# Reshaping a nanobody interface with a DUF1844 protein

The nanobody covers a largely helical surface of its target, a DUF1844 domain-containing protein from a hydrothermal vent metagenome. Leucines, a valine and a tyrosine offer hydrophobic contact there, mixed with threonines and acidic side chains, and neighboring loops extend the site. Every structure and binding effect described here comes from computation, and none has been measured.

Target sequence: MSTEKTEDTEDLLKDSGSARGVNLGADEGSVDDTLPAPEFTTFIYSLSTTALMQMGEIDNPETNKKDKNYQLAKHTIDLLDMLKEKTKNNLTEEESKLMEGVLYDLRTCYCKIVG

Starting nanobody: QVQLQESGGGLVQAGGSLRLSCAGSGRMGLIYAMAWFRQAPGKEREFVSSIERLKGTTVYRDSVKGRFTIARDNAANAVYLQMNSLKPEDTAVYYCAAAHDGEGYSYWGQGTQVTVSS

The two are predicted to dock like this:
């Protein structure tokens, strides 16, 4: 499908039987590249995924390489920390718990790797 | 990382019910969503159902809507699939999966066999 999908297009879709193409959003309502409304928690998960890829904890599907960059990983974690501070007192309870948990897990992972 | 362990598969007659469980361990706080997939022999793996861990939003494959229910227990880092009104076409290995974001699934369990006899 779009951004991925039908033919032999790695650009948009991703692999045979790809969990990505059908996956989290499951059945896309529209193939017209309708983007979901931005949500704070989705953005936080996306940043945490970026940090994990930069630490080599998960593969980068765009390059299929484990291109570790620990300086960038630290930078991404620092961005999340800045967001936590800038959004202080303006988050729901669930959002606050997410920010706290994500930062704790990413910092723990970073320290274990970098030492 | 994250490890996923399925259980609850088995043999059941058509019209029967089964409940699958998936227990997650590791850095579950970074997991955005969990899902069930299935793969019948000679077929491609296909999506069955998903649930977002924070918001609880669920999605179902059309062919299982009304028969299957996905549920989560975040305190136990678990997700469940209640399968009712089972049909022989539901026979497959069922896999639990977990994703860090909306772009794809990063972790997979080993699968549990579900067999529905006529």
């Amino acid at each position: 499908m779009s951004t991925e999908k039908t033919e032999d297009t790695e650009d948009l879709l991703k692999d045979s039987g790809s969990a990505r193409g059908v996956n989290l959003g499951a059945d896309e309502g529209s193939v017209d590249d309708t983007l979901p409304a931005p949500e704070f928690t989705t953005f936080i998960y996306s940043l945490s995924t970026t940090a994990l890829m930069q630490m080599g904890e998960i593969d980068n599907p765009e390059t299929n390489k484990k291109d570790k960059n620990y300086q960038l990983a630290k930078h991404t974690i620092d961005l999340l920390d800045m967001l936590k501070e800038k959004t202080k007192n303006n988050l729901t309870e669930e959002e606050s718990k997410l920010m706290e948990g994500v930062l704790y897990d990413l910092r723990t992972c970073y320290c274990k790797i970098v030492g | 990382q994250v490890q996923l362990q399925e259980s609850g598969g088995g043999l059941v007659q058509a019209g029967g019910s089964l409940r699958l469980s998936c227990a997650g361990s590791g850095r579950m706080g970074l997991i955005y969503a969990m899902a069930w997939f299935r793969q019948a022999p000679g077929k491609e793996r296909e999506f069955v159902s998903s649930i977002e861990r924070l918001k609880g939003t669920t999605v179902y494959r059309d062919s299982v809507k009304g028969r299957f229910t996905i549920a989560r227990d975040n305190a136990a880092n678990a997700v469940y699939l209640q399968m009712n009104s089972l049909k022989p076409e539901d026979t497959a290995v069922y896999y639990c999966a977990a994703a860090h974001d909306g772009e794809g699934y990063s972790y997979w369990g080993q699968g549990t066999q579900v067999t529905v006899s006529s």

Residues are numbered sequentially along each chain, with no antibody numbering scheme. Each variant is built on and compared with the current lead, the best design so far, beginning with the starting nanobody.

## 1. Y32D and A99L

The binder's Tyr32, in CDR1, rests against target Leu24 and Tyr45, while its Ala99, in CDR3, also meets Leu24. Replacing them with aspartate and leucine is predicted to be severely damaging, and neither change is kept.

No reliable pose emerges. Putting a charge against hydrophobic groups and crowding a small site are both plausible causes, which this variant cannot separate.

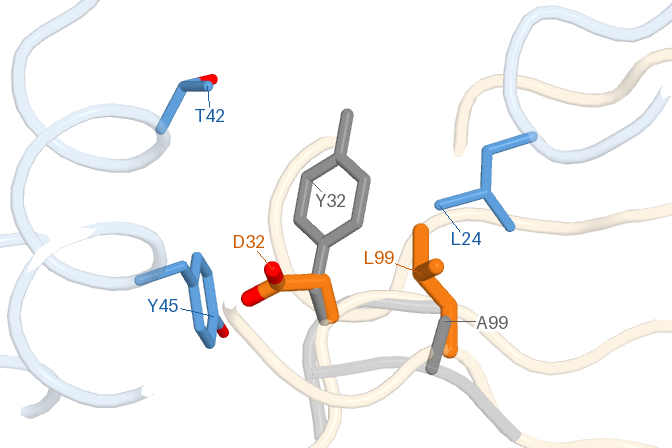
Y32D and A99L laid onto the earlier pose, with old side chains gray, new ones orange, and target Leu24, Thr42 and Tyr45 blue. The close-ups each come from a single predicted structure, whose polar contacts are dashed; the description keeps to bonds found in a majority of the models.

## 2. E52R

Arginine replaces Glu52, a CDR2 residue with no stable target contact. Predicted binding is stronger, making this variant the current lead.

The pose shifts, and Arg52 forms a salt bridge with target Glu39. Reversing the charge probably helps by giving that acidic residue a complementary partner.

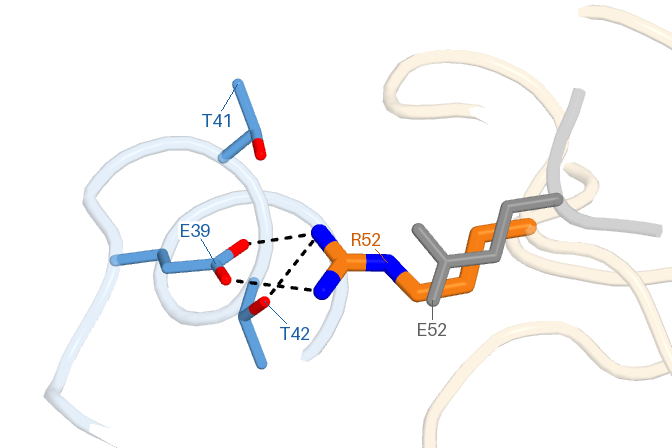
E52R with target Glu39, Thr41 and Thr42.

## 3. Y32R

Binder Tyr32, now lying against target Leu24, Thr42 and Tyr45, becomes arginine. The variant comes out far behind in the prediction and is dropped.

The nanobody cannot be placed with confidence. This patch seems to suit an aromatic ring better than a charged group, a reading that also fits the earlier aspartate variant.

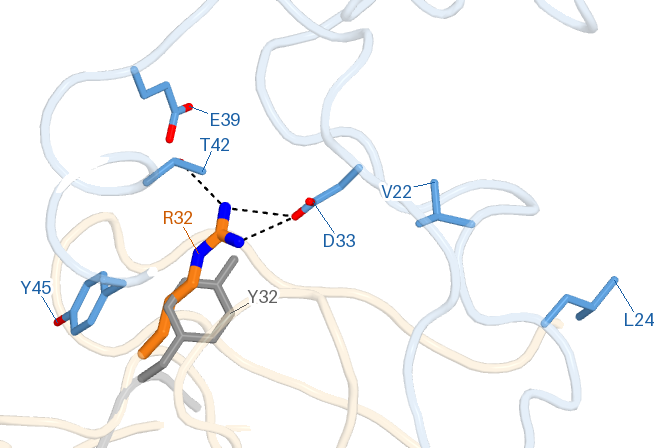
Y32R among target residues including Leu24, Thr42 and Tyr45.

## 4. G102E

In CDR3, Gly102 only grazes target Val22, Asn23 and Leu24. Glutamate here is expected to help, and it joins Arg52 in the current lead.

In a shifted pose, Glu102 settles against target Thr42. No salt bridge appears, so the benefit may come from added packing or an altered loop shape.

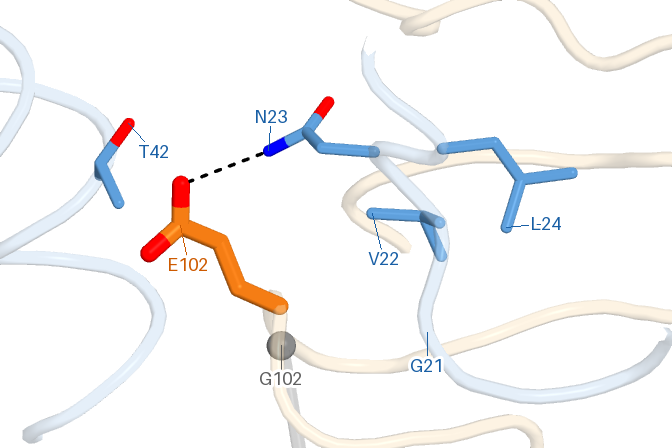
G102E with target Gly21, Val22, Asn23, Leu24 and Thr42.

## 5. K55Q

Lys55 in CDR2 makes a salt bridge with target Glu39. Its replacement by neutral glutamine is predicted to be tolerated, with no clear gain, so the current lead keeps lysine.

As the pose adjusts, Gln55 hydrogen-bonds to target Thr41, and binder Tyr32 to target Thr42. These bonds may offset the lost charge pair.

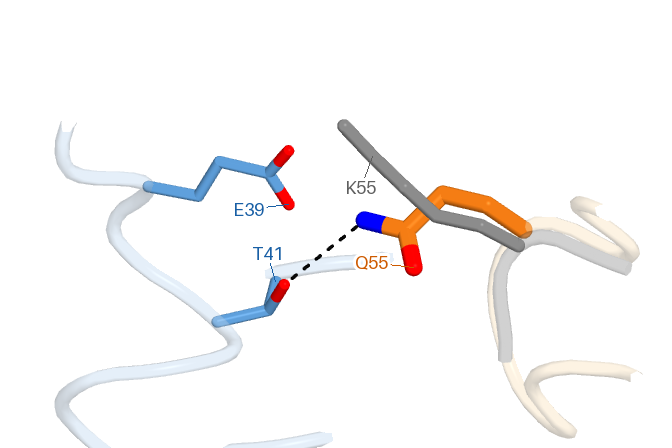
K55Q beside target Glu39 and Thr41.

## 6. H100F

Phenylalanine replaces His100 in CDR3, which contacts target Thr49, Leu52 and Ile58 and has a backbone hydrogen bond to Thr49. The change is expected to hurt and is set aside.

Phe100 preserves all those contacts. Elsewhere, binder Asp101 gains contact with target Tyr45, but binder Arg27 loses a salt bridge with target Glu57. That loss, or the removal of histidine's polarity, may be responsible.

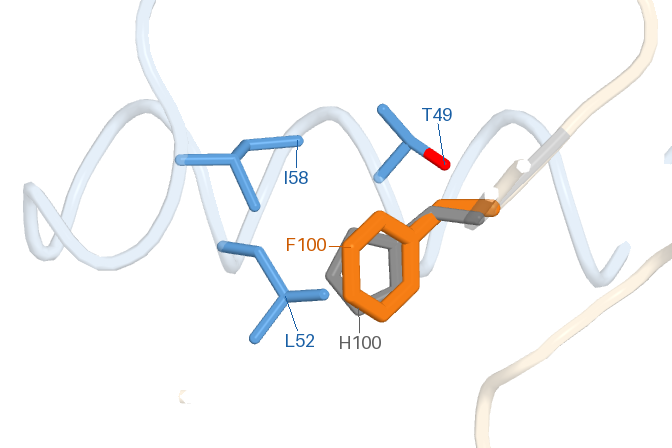
H100F with target Thr49, Leu52 and Ile58.

## 7. H100M

The same binder histidine, lying against target Thr49, Leu52 and Ile58, becomes methionine. Predicted binding is weaker, leaving the current lead unchanged.

Met100 retains the backbone hydrogen bond but loses the packing. Target Tyr45 gains a backbone hydrogen bond with binder Ile31 and contact with binder Asp101, apparently without compensating. Together with phenylalanine, this suggests that extra hydrophobicity does not suit the position.

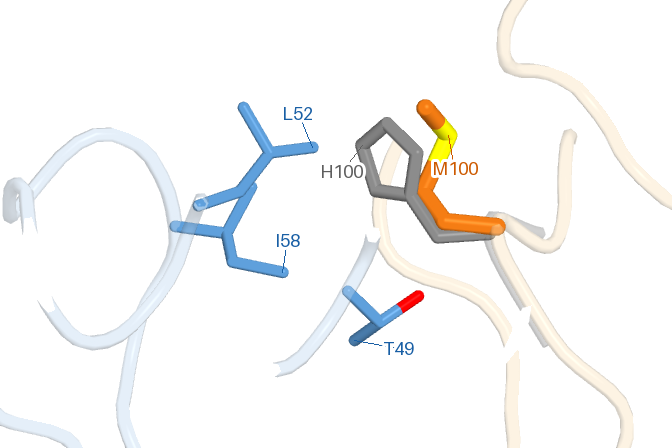
H100M with target Thr49, Leu52 and Ile58.

## 8. D101Q

Asp101 in CDR3 both touches and hydrogen-bonds to target Thr49. With glutamine in its place, the design falls behind in the prediction, so aspartate stays.

The pose moves, and Gln101 touches the threonine without the hydrogen bond. The shorter, charged aspartate is probably better placed to accept that bond.

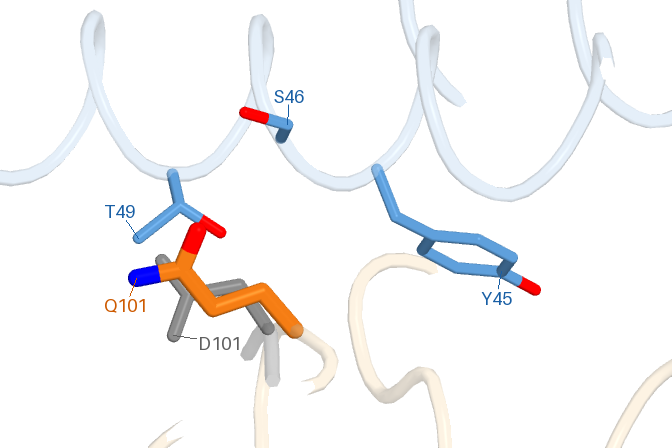
D101Q near target Tyr45, Ser46 and Thr49.

## 9. R52K

Lysine replaces binder Arg52, a salt-bridge partner of target Glu39. This is predicted to be damaging, and arginine is retained.

Lys52 finds no lasting contact in the shifted pose. Positive charge alone seems insufficient: arginine's longer reach and broad guanidinium group may be what secures the pairing.

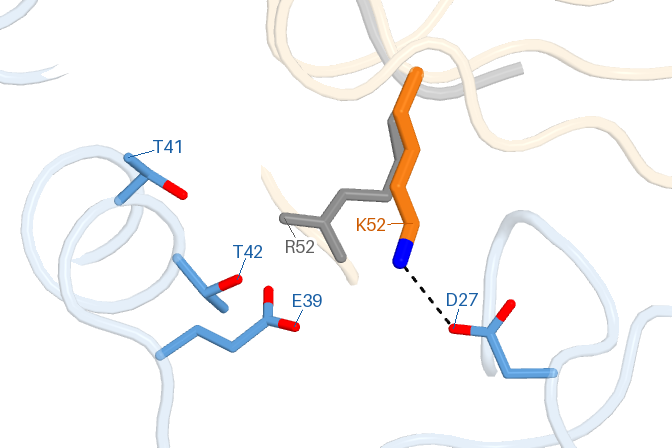
R52K with target Asp27, Glu39, Thr41 and Thr42.

## 10. A33G

Ala33 in CDR1 leans on target Val22, and glycine removes its methyl group. Predicted binding is about the same, so the current lead stands.

Gly33 has no stable contact, and the pose shifts. Binder Arg27 loses its bridge to target Glu57 and approaches the like-charged target Lys112, while binder Tyr32 gains a hydrogen bond to target Thr42. The gains and losses may roughly cancel.

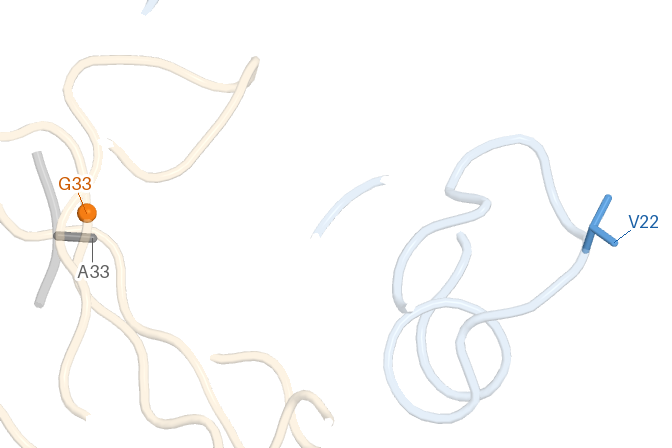
A33G beside target Val22.

## 11. G29A and H100N

Gly29 in CDR1, which brushes target Tyr45, Val102 and Asp105, becomes alanine. Binder His100, against target Thr49, Leu52 and Ile58, becomes asparagine. The pair comes out ahead in the prediction, and both enter the current lead.

With a shift in pose, Ala29 meets target Gly101 and forms a backbone hydrogen bond to target Asp105. Asn100 keeps histidine's backbone bond and its packing except with Ile58. Alanine may fill the shallow space over the target glycine, while asparagine retains polarity that phenylalanine and methionine lacked. Neither replacement can be credited alone.

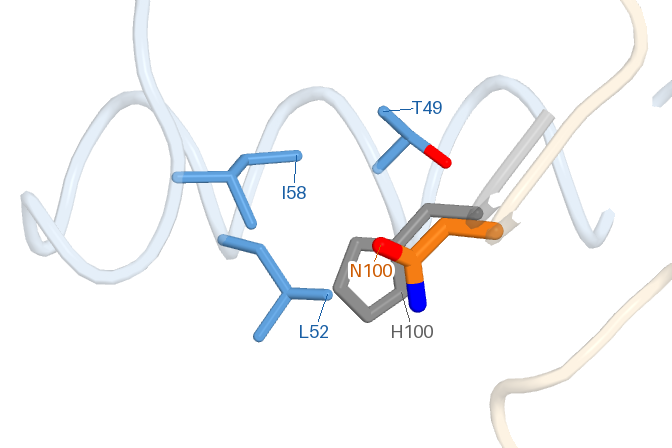
H100N with target Thr49, Leu52 and Ile58.

## 12. A29L and L30W

Leucine replaces binder Ala29, which contacts target Gly101 and Asp105. Tryptophan replaces its neighbor Leu30, nestled among target Leu52, Val102, Asp105 and Leu106. Predicted binding is much weaker, and the pair is discarded.

The nanobody adopts a different pose. Leu29 lies against target Tyr45, Ser48, Leu52 and Leu106, while Trp30 touches target Leu52 and Asp105 and hydrogen-bonds to Glu57. The added bulk probably forces a poorer arrangement, despite the new contacts.

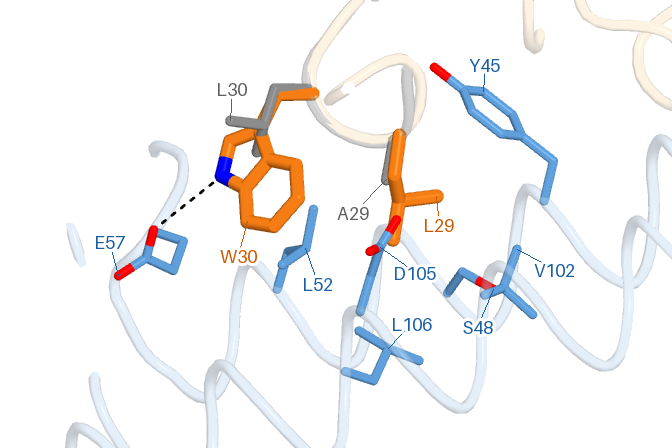
A29L and L30W, with the old binder laid onto the new pose, near target residues including Tyr45, Leu52, Glu57 and Asp105.

## 13. L30W

Tryptophan alone now replaces binder Leu30 amid target Leu52, Val102, Asp105 and Leu106. It is expected to hurt greatly, and leucine remains.

No dependable pose is found. This replacement is thus enough for a large predicted loss without A29L, possibly because the rigid indole cannot fit a space that accommodates leucine.

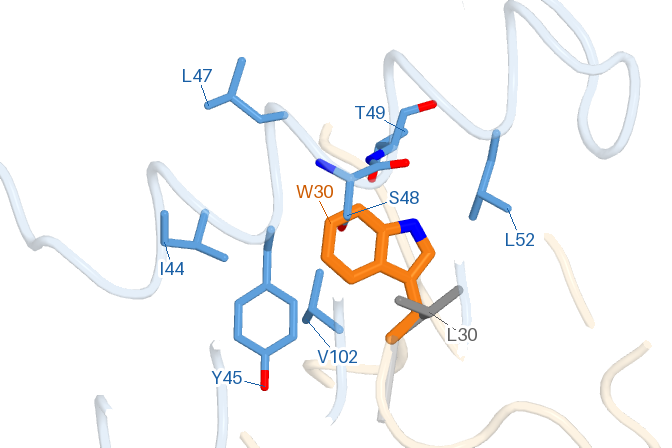
L30W laid onto the earlier pose, near target residues including Tyr45, Ser48, Leu52 and Val102.

## 14. E103Y and Y105T

In CDR3, Glu103 becomes tyrosine and Tyr105 becomes threonine. Both original residues only skim the target loop running from Ser18 to Val22. The prediction puts this variant far behind, and it is not adopted.

Tyr103 makes only faint contact with target Val22 and Asn23, while Thr105 rests on target Gly21 and Val22. The pose shifts, separating binder Asn100 from target Leu52 and breaking the hydrogen bond between binder Asp101 and target Thr49. These indirect losses may outweigh the new loop contact.

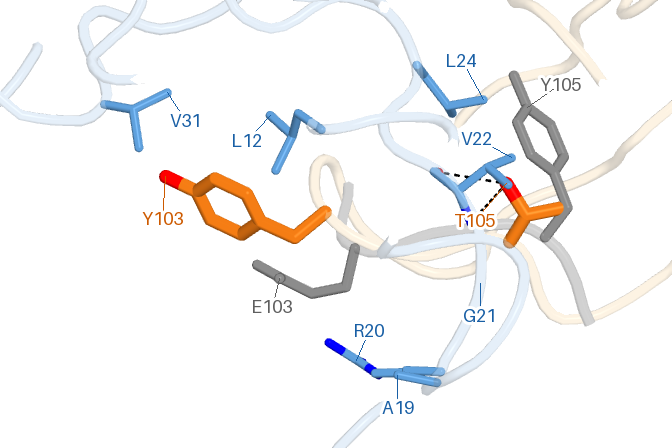
E103Y and Y105T with target residues including Ala19, Arg20, Gly21 and Val22.

## 15. L30V

Valine shortens binder Leu30, the side chain contacting target Leu52, Val102, Asp105 and Leu106. Predicted binding is far weaker, so the current lead is unchanged.

The complex has no convincing pose. Valine is hydrophobic but may not reach deep enough. Alongside the tryptophan result, this suggests that the site selects for size and shape.

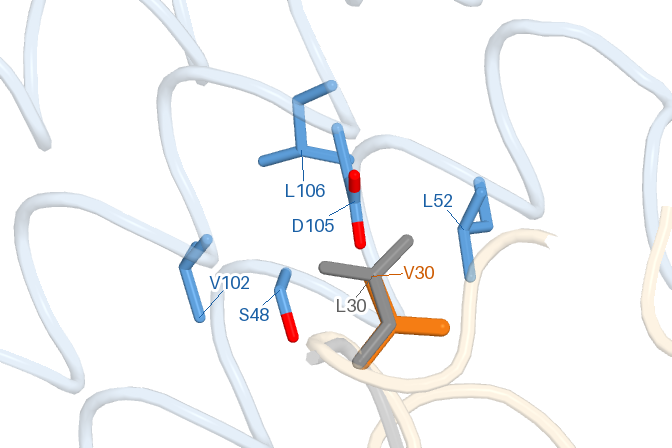
L30V laid onto the earlier pose, with target Ser48, Leu52, Val102, Asp105 and Leu106.

## 16. L30Y and Y32D

Binder Leu30, in its site around target Leu52 and Val102, becomes tyrosine, while binder Tyr32, against target Tyr45, becomes aspartate. The combination is predicted to be highly damaging and is rejected.

There is no trustworthy pose from which to read contacts. Both positions were sensitive to single replacements, so disrupted packing at either could contribute.

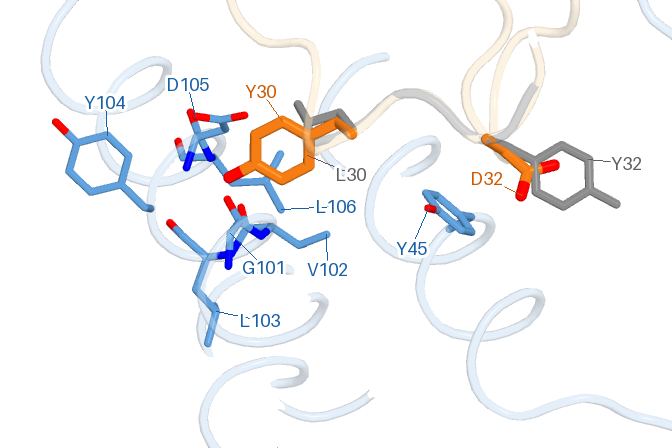
L30Y and Y32D laid onto the earlier pose, with target residues including Tyr45, Val102, Asp105 and Leu106.

## 17. A29F and G104K

Phenylalanine replaces binder Ala29, beside target Gly101 and Asp105. Lysine replaces Gly104 in CDR3, which lightly touches target Ala19, Arg20 and Gly21. This variant trails by a wide margin in the prediction and is not kept.

Its pose is uncertain. The ring may crowd the target helix, or lysine may restrict CDR3 and repel target Arg20, but the effects cannot be told apart.

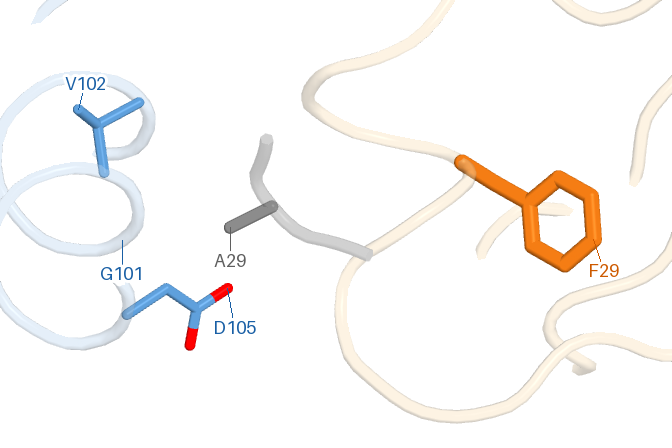
A29F laid onto the earlier pose, with target Gly101, Val102 and Asp105.

## The resulting design

The best design is variant 11, carrying G29A, E52R, H100N and G102E. It comes out far ahead of the starting nanobody in the prediction, with a confidently modelled interface.

Final sequence: QVQLQESGGGLVQAGGSLRLSCAGSGRMALIYAMAWFRQAPGKEREFVSSIRRLKGTTVYRDSVKGRFTIARDNAANAVYLQMNSLKPEDTAVYYCAAANDEEGYSYWGQGTQVTVSS

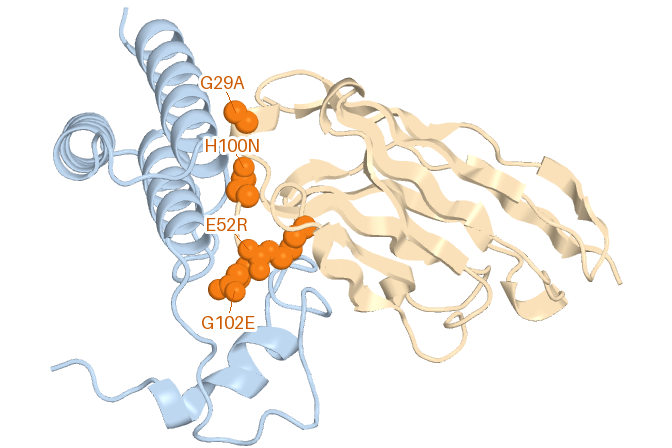
The whole final complex, with the target pale blue, the binder pale orange and side chains that differ from the start as orange spheres.

## What this target wants from a binder

The predictions favor a closely fitted CDR1. Binder Leu30 suits the hydrophobic site around target Leu52, Val102 and Leu106, and binder Tyr32 supplies an aromatic partner for target Tyr45. A small residue at binder position 29 fits over target Gly101, although that position was only changed in combination.

In CDR2, they favor arginine at position 52 to pair with target Glu39, while position 55 accepts lysine or glutamine. In CDR3, they favor polar residues: asparagine or histidine at 100 and aspartate at 101 against target Thr49, and glutamate at 102 against target Thr42.

On the binder, the predictions argue against resizing Leu30, charging position 32, swapping Arg52 for lysine or making position 100 more hydrophobic. They also caution against gaining contacts on the target's loop at the expense of those around its Thr49 and Leu52.